# A helical minibinder against an SCP2 domain

The target is an SCP2 domain-containing protein from Eumetazoa, possibly a single domain of a longer chain. Its binding site is mostly helical, with hydrophobic side chains from helices and strands bordered by polar and charged residues.

Target sequence: MSLQSDAVFQKIIDGLKDNEAKAKSVNGVFLYKITKGGKVAKEWTLDCKNAKAYEGPAQGVKVDTTLTVADEDMVDIALGKLNPQAAFMKGKLKIAGNIMLTQKLAPLLKTDAKL

The binder has 76 residues in three helices and starts as: SEEELLELFREQFEELFERLKAGDEDAFEAVEELKDKYVRRFRRRRGRSRASRRIEAAFLIFHIFFFIMFLIRAAQ

The two are predicted to dock like this:
């Protein structure tokens, strides 16, 4: 099944190739459930522990955080048209799982923001 | 009320998000200060409230997607 967000995830896969060390510093496994018409149409796994991203459920690792977002919204977020935090507050994006990862992410991402 | 505070938080965060997209390095620090302000404020009123959990989740989403947007830009 072909979705508009497939191109977004391909860019994520490509970006991981040059940023494996930073991905491993994130040290989390994220499952994206992409919806179409209110139903999950596709899943993607961003396995930062192994610096891999792929379609489908997690392989050989435990998911830390699951995000559920519509195909169109995922594209809009990637384009900068939709603020993902605002989307969550309005109920367009759902998150479940390990909240403790947030406390470890900020220092790592702050170093990159200087670039 | 909690809803009024959540709306104020949303407005302040949206302003910071636009600054981050424009490359304003100070905005990232301001996001962390905003997180601390609202997390402590809601926690002090009723311990861990529904609003506090929503604020915490919102910042988890911010950090996850900030990393994703970094990867997307690195691929270009």
């Amino acid at each position: 099944m072909s979705l508009q967000s497939d191109a977004v995830f391909q860019k994520i896969i490509d970006g991981l190739k040059d940023n494996e060390a930073k991905a491993k510093s994130v040290n989390g496994v994220f499952l994206y459930k992409i919806t179409k018409g209110g139903k999950v149409a596709k899943e993607w796994t961003l396995d930062c522990k192994n610096a891999k991203a792929y379609e489908g459920p997690a392989q050989g690792v435990k998911v830390d955080t699951t995000l559920t977002v519509a195909d169109e919204d995922m594209v809009d977020i990637a384009l900068g048209k939709l603020n993902p935090q605002a989307a969550f507050m309005k109920g367009k994006l759902k998150i479940a799982g390990n909240i403790m990862l947030t406390q470890k992410l900020a220092p790592l991402l702050k170093t990159d923001a200087k670039l | 009320s909690e809803e009024e505070l959540l709306e104020l938080f949303r407005e302040q965060f949206e302003e910071l998000f636009e600054r981050l997209k424009a490359g304003d390095e100070d905005a990232f620090e301001a996001v962390e200060e905003l997180k601390d302000k609202y997390v402590r404020r809601f926690r002090r009123r009723r311990g861990r409230s529904r609003a506090s959990r929503r604020i915490e989740a919102a910042f988890l989403i911010f950090h996850i997607f900030f990393f994703i947007m970094f990867l997307i830009r690195a691929a270009q």

All structures and outcomes here come from prediction, and none has been measured. Each variant makes substitutions in the incumbent, the best binder so far, and is compared with it.

## Helix 3 and its neighbours

I68A shortens a helix 3 side chain that rests against target Ile12 and Tyr32. The substitution is predicted to be harmless. Alanine only grazes those residues, suggesting that full contact here is dispensable in the starting design, which remains the incumbent.

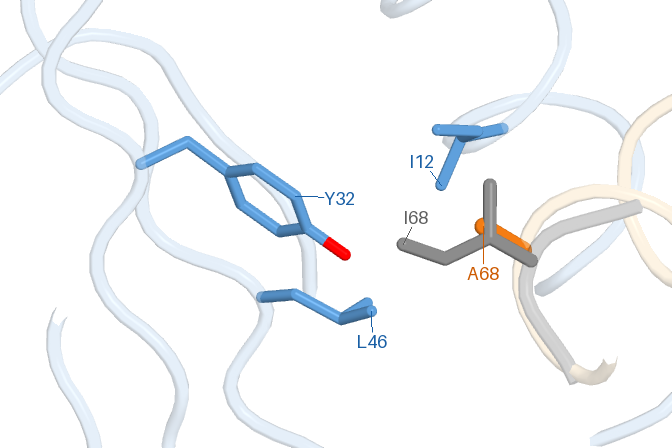
I68A beside target Ile12, Tyr32 and Leu46, with the old side chain gray, the new one orange and target residues blue. Here and below, any dashes link polar atoms that lie close in one sampled model; some don't hold up in repeat predictions, and the text doesn't count them.

F28Y/F67I changes two rings: binder Phe28, on helix 2, meets target Leu109, Lys110 and Ala113, while binder Phe67 meets target Lys22, Ala23, Val26, Cys48 and Leu109. Predicted binding is about the same, and the incumbent stays. The tyrosine contacts target Ala106 and Leu109, and the isoleucine Val26 and Phe30. New hydrogen bonds from helix 1 to target Asn83 may offset lost packing.

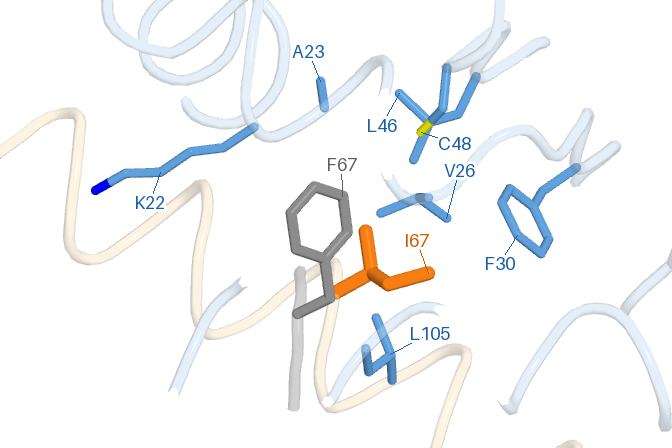
F67I among target Lys22, Ala23, Val26, Phe30 and Cys48.

L60V/A74S alters a leucine touching target Ile95, Ile99 and Thr102, and an alanine just within reach of target Asn19. The variant ranks level with the incumbent and is not kept. Valine loses target Thr102 while serine hydrogen-bonds to Asn19, so the effects may cancel.

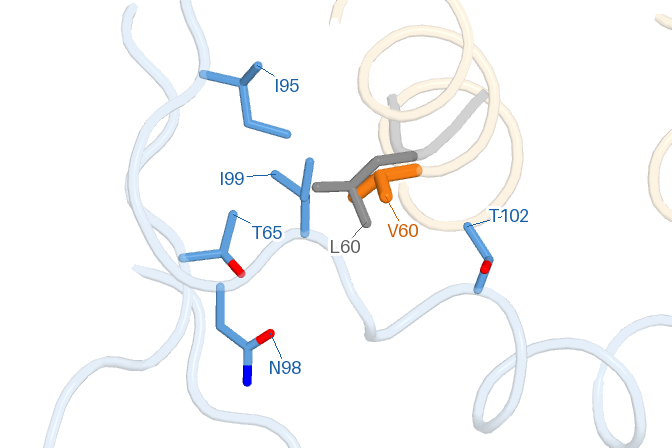
L60V near target Ile95, Ile99 and Thr102.

H63L replaces a histidine lying against target Thr102, Leu105, Ala106 and Leu109. It is predicted to be helpful, and the variant becomes the incumbent. Leucine contacts target Leu105 and Ala106, and the salt bridge to target Lys110 passes from binder Glu29 to Glu32. This largely nonpolar patch probably suits leucine better than a polar ring.

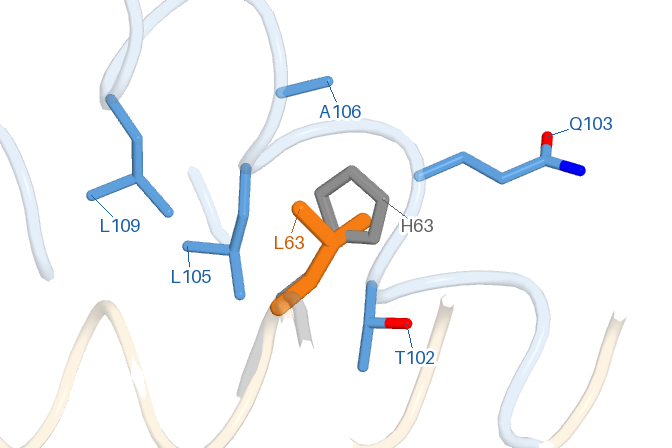
H63L facing target Thr102, Leu105, Ala106 and Leu109.

L71Y enlarges a side chain late in helix 3 that touches target Leu16 and Asn19. Predicted binding is weaker. Tyrosine lies along target Gly15, Asn19 and Lys22 and hydrogen-bonds to the Ala23 backbone, which may not repay the lost hydrophobic contact with Leu16.

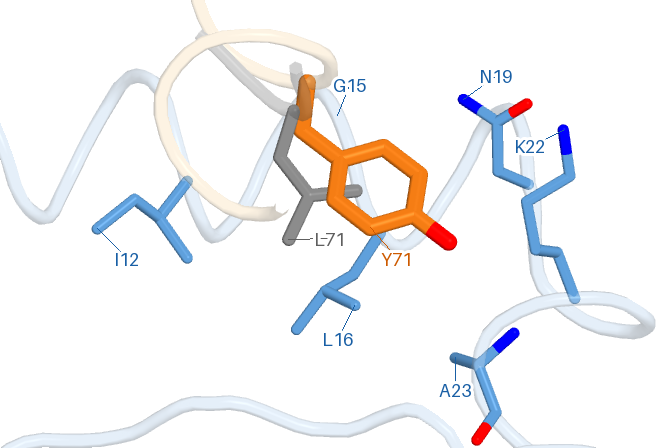
L71Y with target Gly15, Leu16, Asn19, Lys22 and Ala23.

K21I/F67Y replaces a helix 1 lysine hydrogen-bonded to the target Gly80 backbone and a phenylalanine now against target Ala23, Leu105 and Leu109. The pair ranks worse. Isoleucine finds no lasting partner, and tyrosine meets target Val26, Leu108 and Leu109. Either the missing hydrogen bond or a hydroxyl in nonpolar surroundings could be responsible.

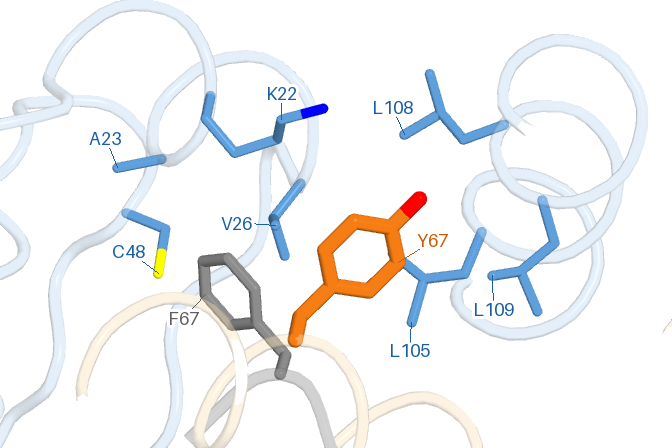
F67Y among target Ala23, Val26, Leu105, Leu108 and Leu109.

F17Y/L71T changes a helix 1 ring resting on target Asn83 and Pro84, along with the leucine beside target Leu16 and Asn19. The variant ranks far worse. It cannot be placed reliably on the target, so its contacts are unknown. Added polarity at two packing positions is a possible cause.

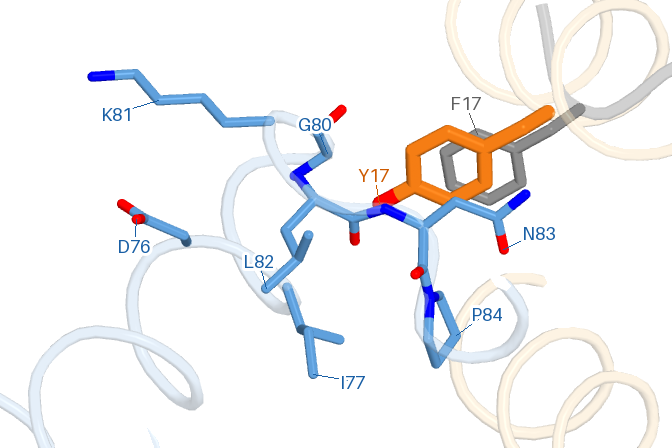
F17Y, overlaid on the incumbent's pose, near target Gly80, Asn83 and Pro84.

## The ends of helix 3

A58M/F70Q exchanges an alanine facing target Gln85, Phe88 and Met89, and a phenylalanine against target Asn19 and Lys22. Predicted binding is far stronger, and both substitutions join H63L in the incumbent. Methionine retains alanine's partners and adds a hydrogen bond from its backbone to target Gln85. Glutamine hydrogen-bonds to target Lys22 and the backbones of Asp112 and Lys114. Fuller packing and a better match to the polar rim are both plausible, but neither substitution is tested alone.

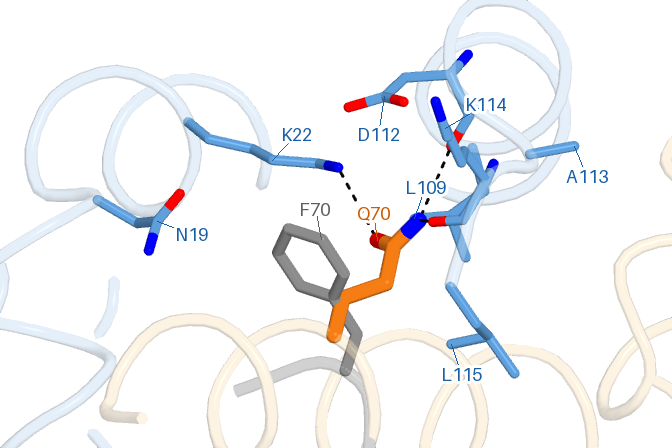
F70Q with target Asn19, Lys22, Asp112 and Lys114.

E56L removes a charge that only skims target Ile99. This variant is predicted to bind much more weakly and is set aside. Leucine settles against target Ile99, but binder Phe59 and Leu63 lose target Ala106, and binder Phe66 loses target Ala113. Helix 3 may shift, though the contacts do not clearly explain so large a drop.

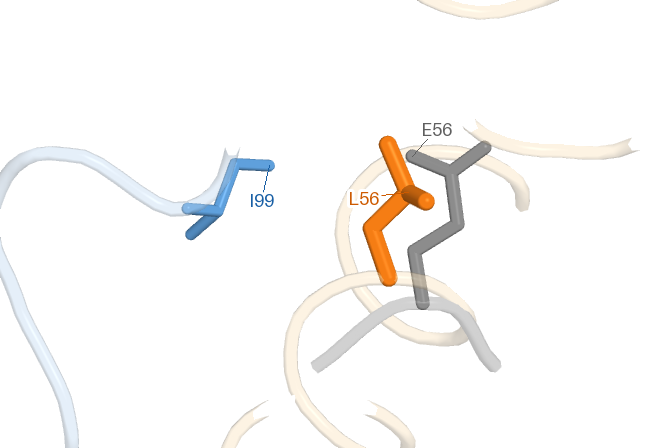
E56L next to target Ile99.

A75S adds a hydroxyl near the binder's C terminus, where alanine touches target Asp14. It is predicted to be very harmful. Serine contacts target Lys11 and Asp14, while distant contacts with target Lys114 and Leu115 disappear. Serine's lower helix propensity may matter, as the local contacts offer no explanation.

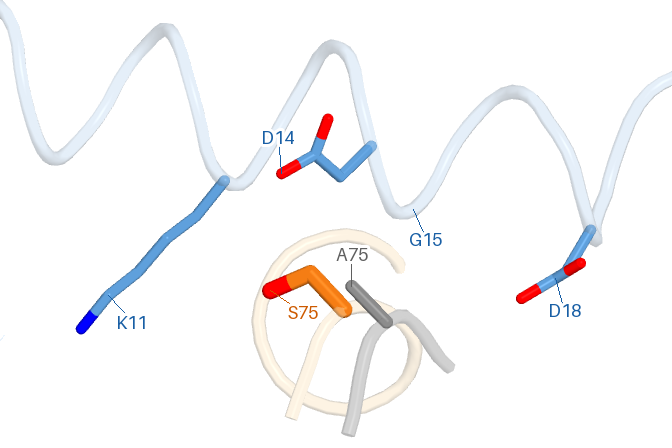
A75S beside target Lys11, Asp14, Gly15 and Asp18.

## The hydrophobic face and flanking helices

E14M/F66H replaces a helix 1 glutamate beside target Asn83 and a helix 3 ring against target Leu109, Ala113 and Leu115. The variant ranks far worse. Methionine still touches target Asn83, but histidine retains only Leu109. Reduced hydrophobic cover of the target's tail is a likely contributor, although E14M may share the cost.

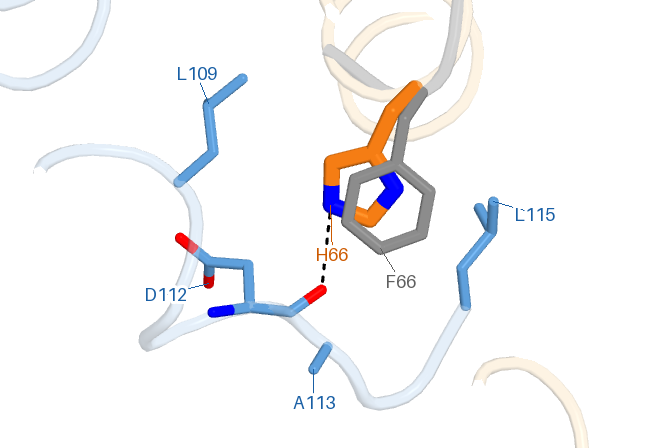
F66H with target Leu109, Asp112, Ala113 and Leu115.

E29Y/I64M changes a helix 2 glutamate in marginal contact with target Lys110 and an isoleucine seated on target Phe30 and Leu67. Predicted binding weakens. Tyrosine has no consistent partner, while methionine additionally reaches target Tyr32, Thr65 and Ile95. Wider contact need not mean better fit, and the flexible methionine may cost more to hold in place.

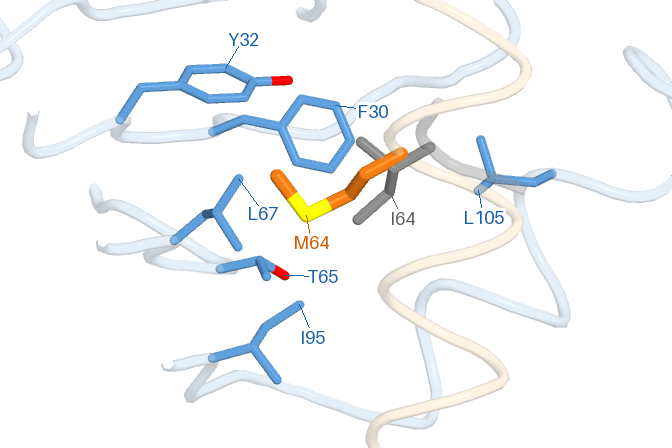
I64M against target Phe30, Tyr32, Thr65, Leu67 and Ile95.

K21E/L63P reverses the charge of a lysine now touching target Leu115 and replaces the leucine against target Thr102, Leu105, Ala106 and Leu109. Together they are predicted to be harmful. Glutamate makes no persistent contact, and proline keeps only target Leu105 and Leu109. Lacking a backbone amide hydrogen, proline probably also strains helix 3.

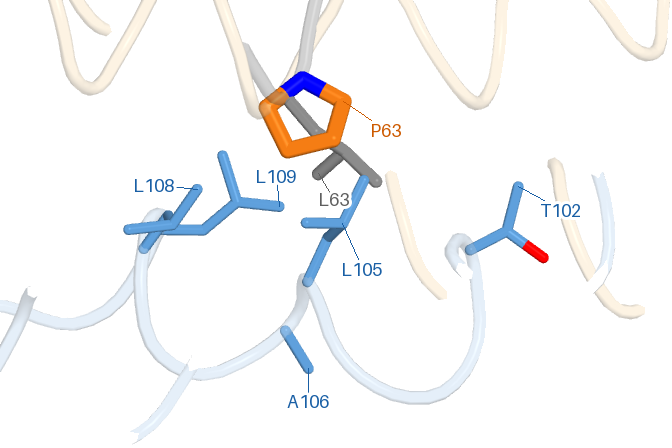
L63P facing target Thr102, Leu105, Ala106 and Leu109.

I68V/L71W shrinks the side chain on target Ile12 and Tyr32 and enlarges the one on target Gly15, Leu16 and Asn19. Predicted binding is far weaker. Valine loses target Tyr32, and tryptophan reaches Ala23 and Cys48 but leaves Leu16. Since I68A is tolerated in the starting design and L71Y also loses target Leu16, tryptophan is the likelier cause.

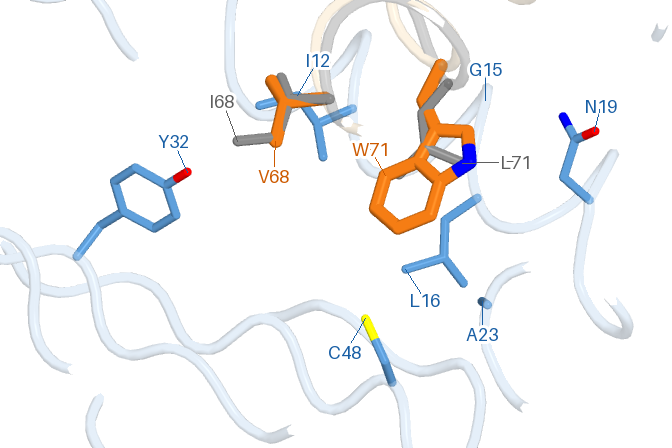
I68V/L71W among target Ile12, Leu16, Ala23, Tyr32 and Cys48.

## Helix 1 and the start of helix 3

R10L/E56L replaces a helix 1 arginine lying on target Gln85, Ala86 and Met89, together with the glutamate that skims target Ile99. The variant is predicted to bind more tightly and becomes the incumbent. Binder Leu10 keeps arginine's partners, binder Leu56 meets target Ile99, and binder Glu14 gains hydrogen bonds to target Asn83 and Gln85. Because E56L alone ranks far worse, R10L appears to make the difference, perhaps by covering the same patch without a charge. Whether Leu56 helps in its company is untested.

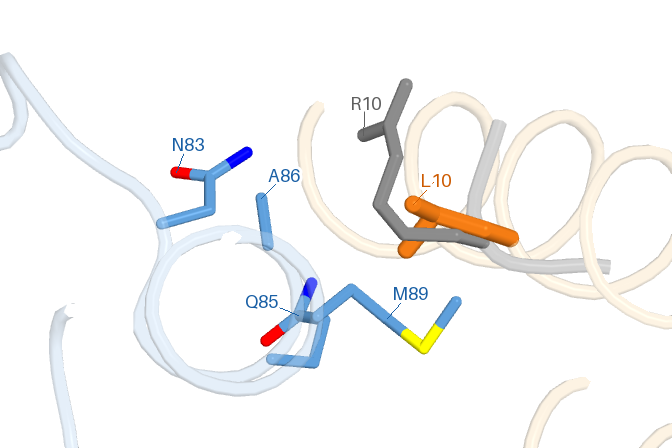
R10L beside target Asn83, Gln85, Ala86 and Met89.

R53E reverses a charge on helix 3 at a position with no regular partner on the target. It ranks worse and is dropped. Glutamate has no partner either, yet binder Glu14 and Glu18 lose their hydrogen bonds to the target. The effect is presumably indirect, possibly electrostatic.

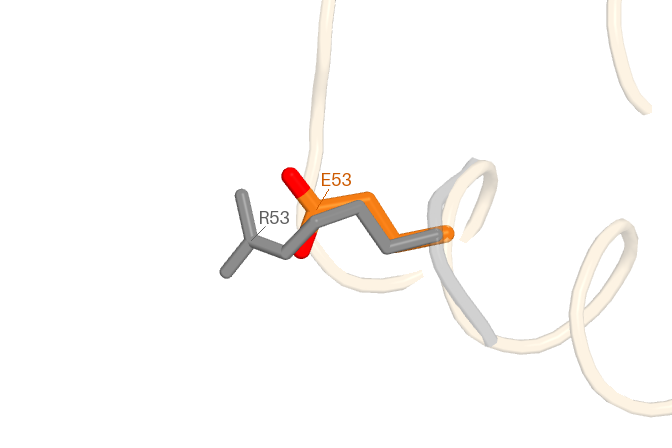
R53E, with no target residue near enough to draw.

## What the target wants from a binder

The best design overall carries R10L/E56L/A58M/H63L/F70Q. It ranks far better than the start, and its interface is predicted with confidence.

Final sequence: SEEELLELFLEQFEELFERLKAGDEDAFEAVEELKDKYVRRFRRRRGRSRASRRILAMFLIFLIFFFIMQLIRAAQ

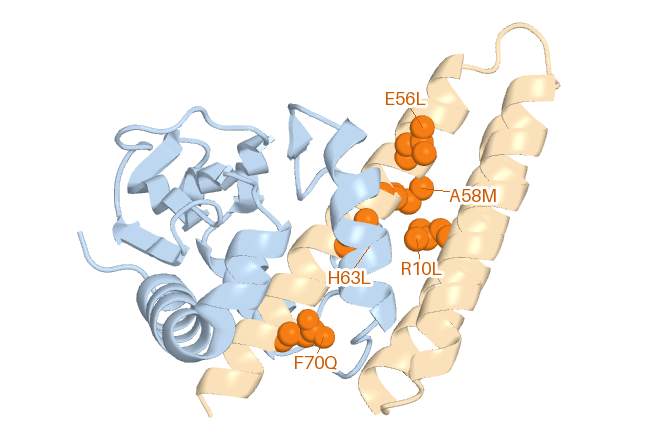
The final complex, with the target pale blue, the binder pale orange and side chains that differ from the start as orange spheres.

The predictions favor a hydrophobic helix 3, with binder Leu60, Ile61, Ile64 and Phe65 reaching the target's strands and Leu63, Phe66 and Phe67 gathered around target Leu109. Leucine is preferred to histidine at binder position 63. Methionine at 58 and a hydrogen-bonding glutamine at 70 are favored as a pair, as are leucines at 10 and 56. Polar residues line the edge: binder Glu14, Glu18 and Lys21 hydrogen-bond to target Asn83, and binder Glu32 forms a salt bridge with target Lys110.

Smaller aliphatic side chains at binder positions 60, 67 and 68 appear tolerable in the starting design. The predictions argue against tyrosine at 71, serine at 75, glutamate at 53 and E56L without R10L. With less certainty, because these changes come in pairs, they also disfavor tryptophan or threonine at 71, proline at 63, methionine at 64, more polar rings at 17, 66 and 67, and replacing binder Lys21.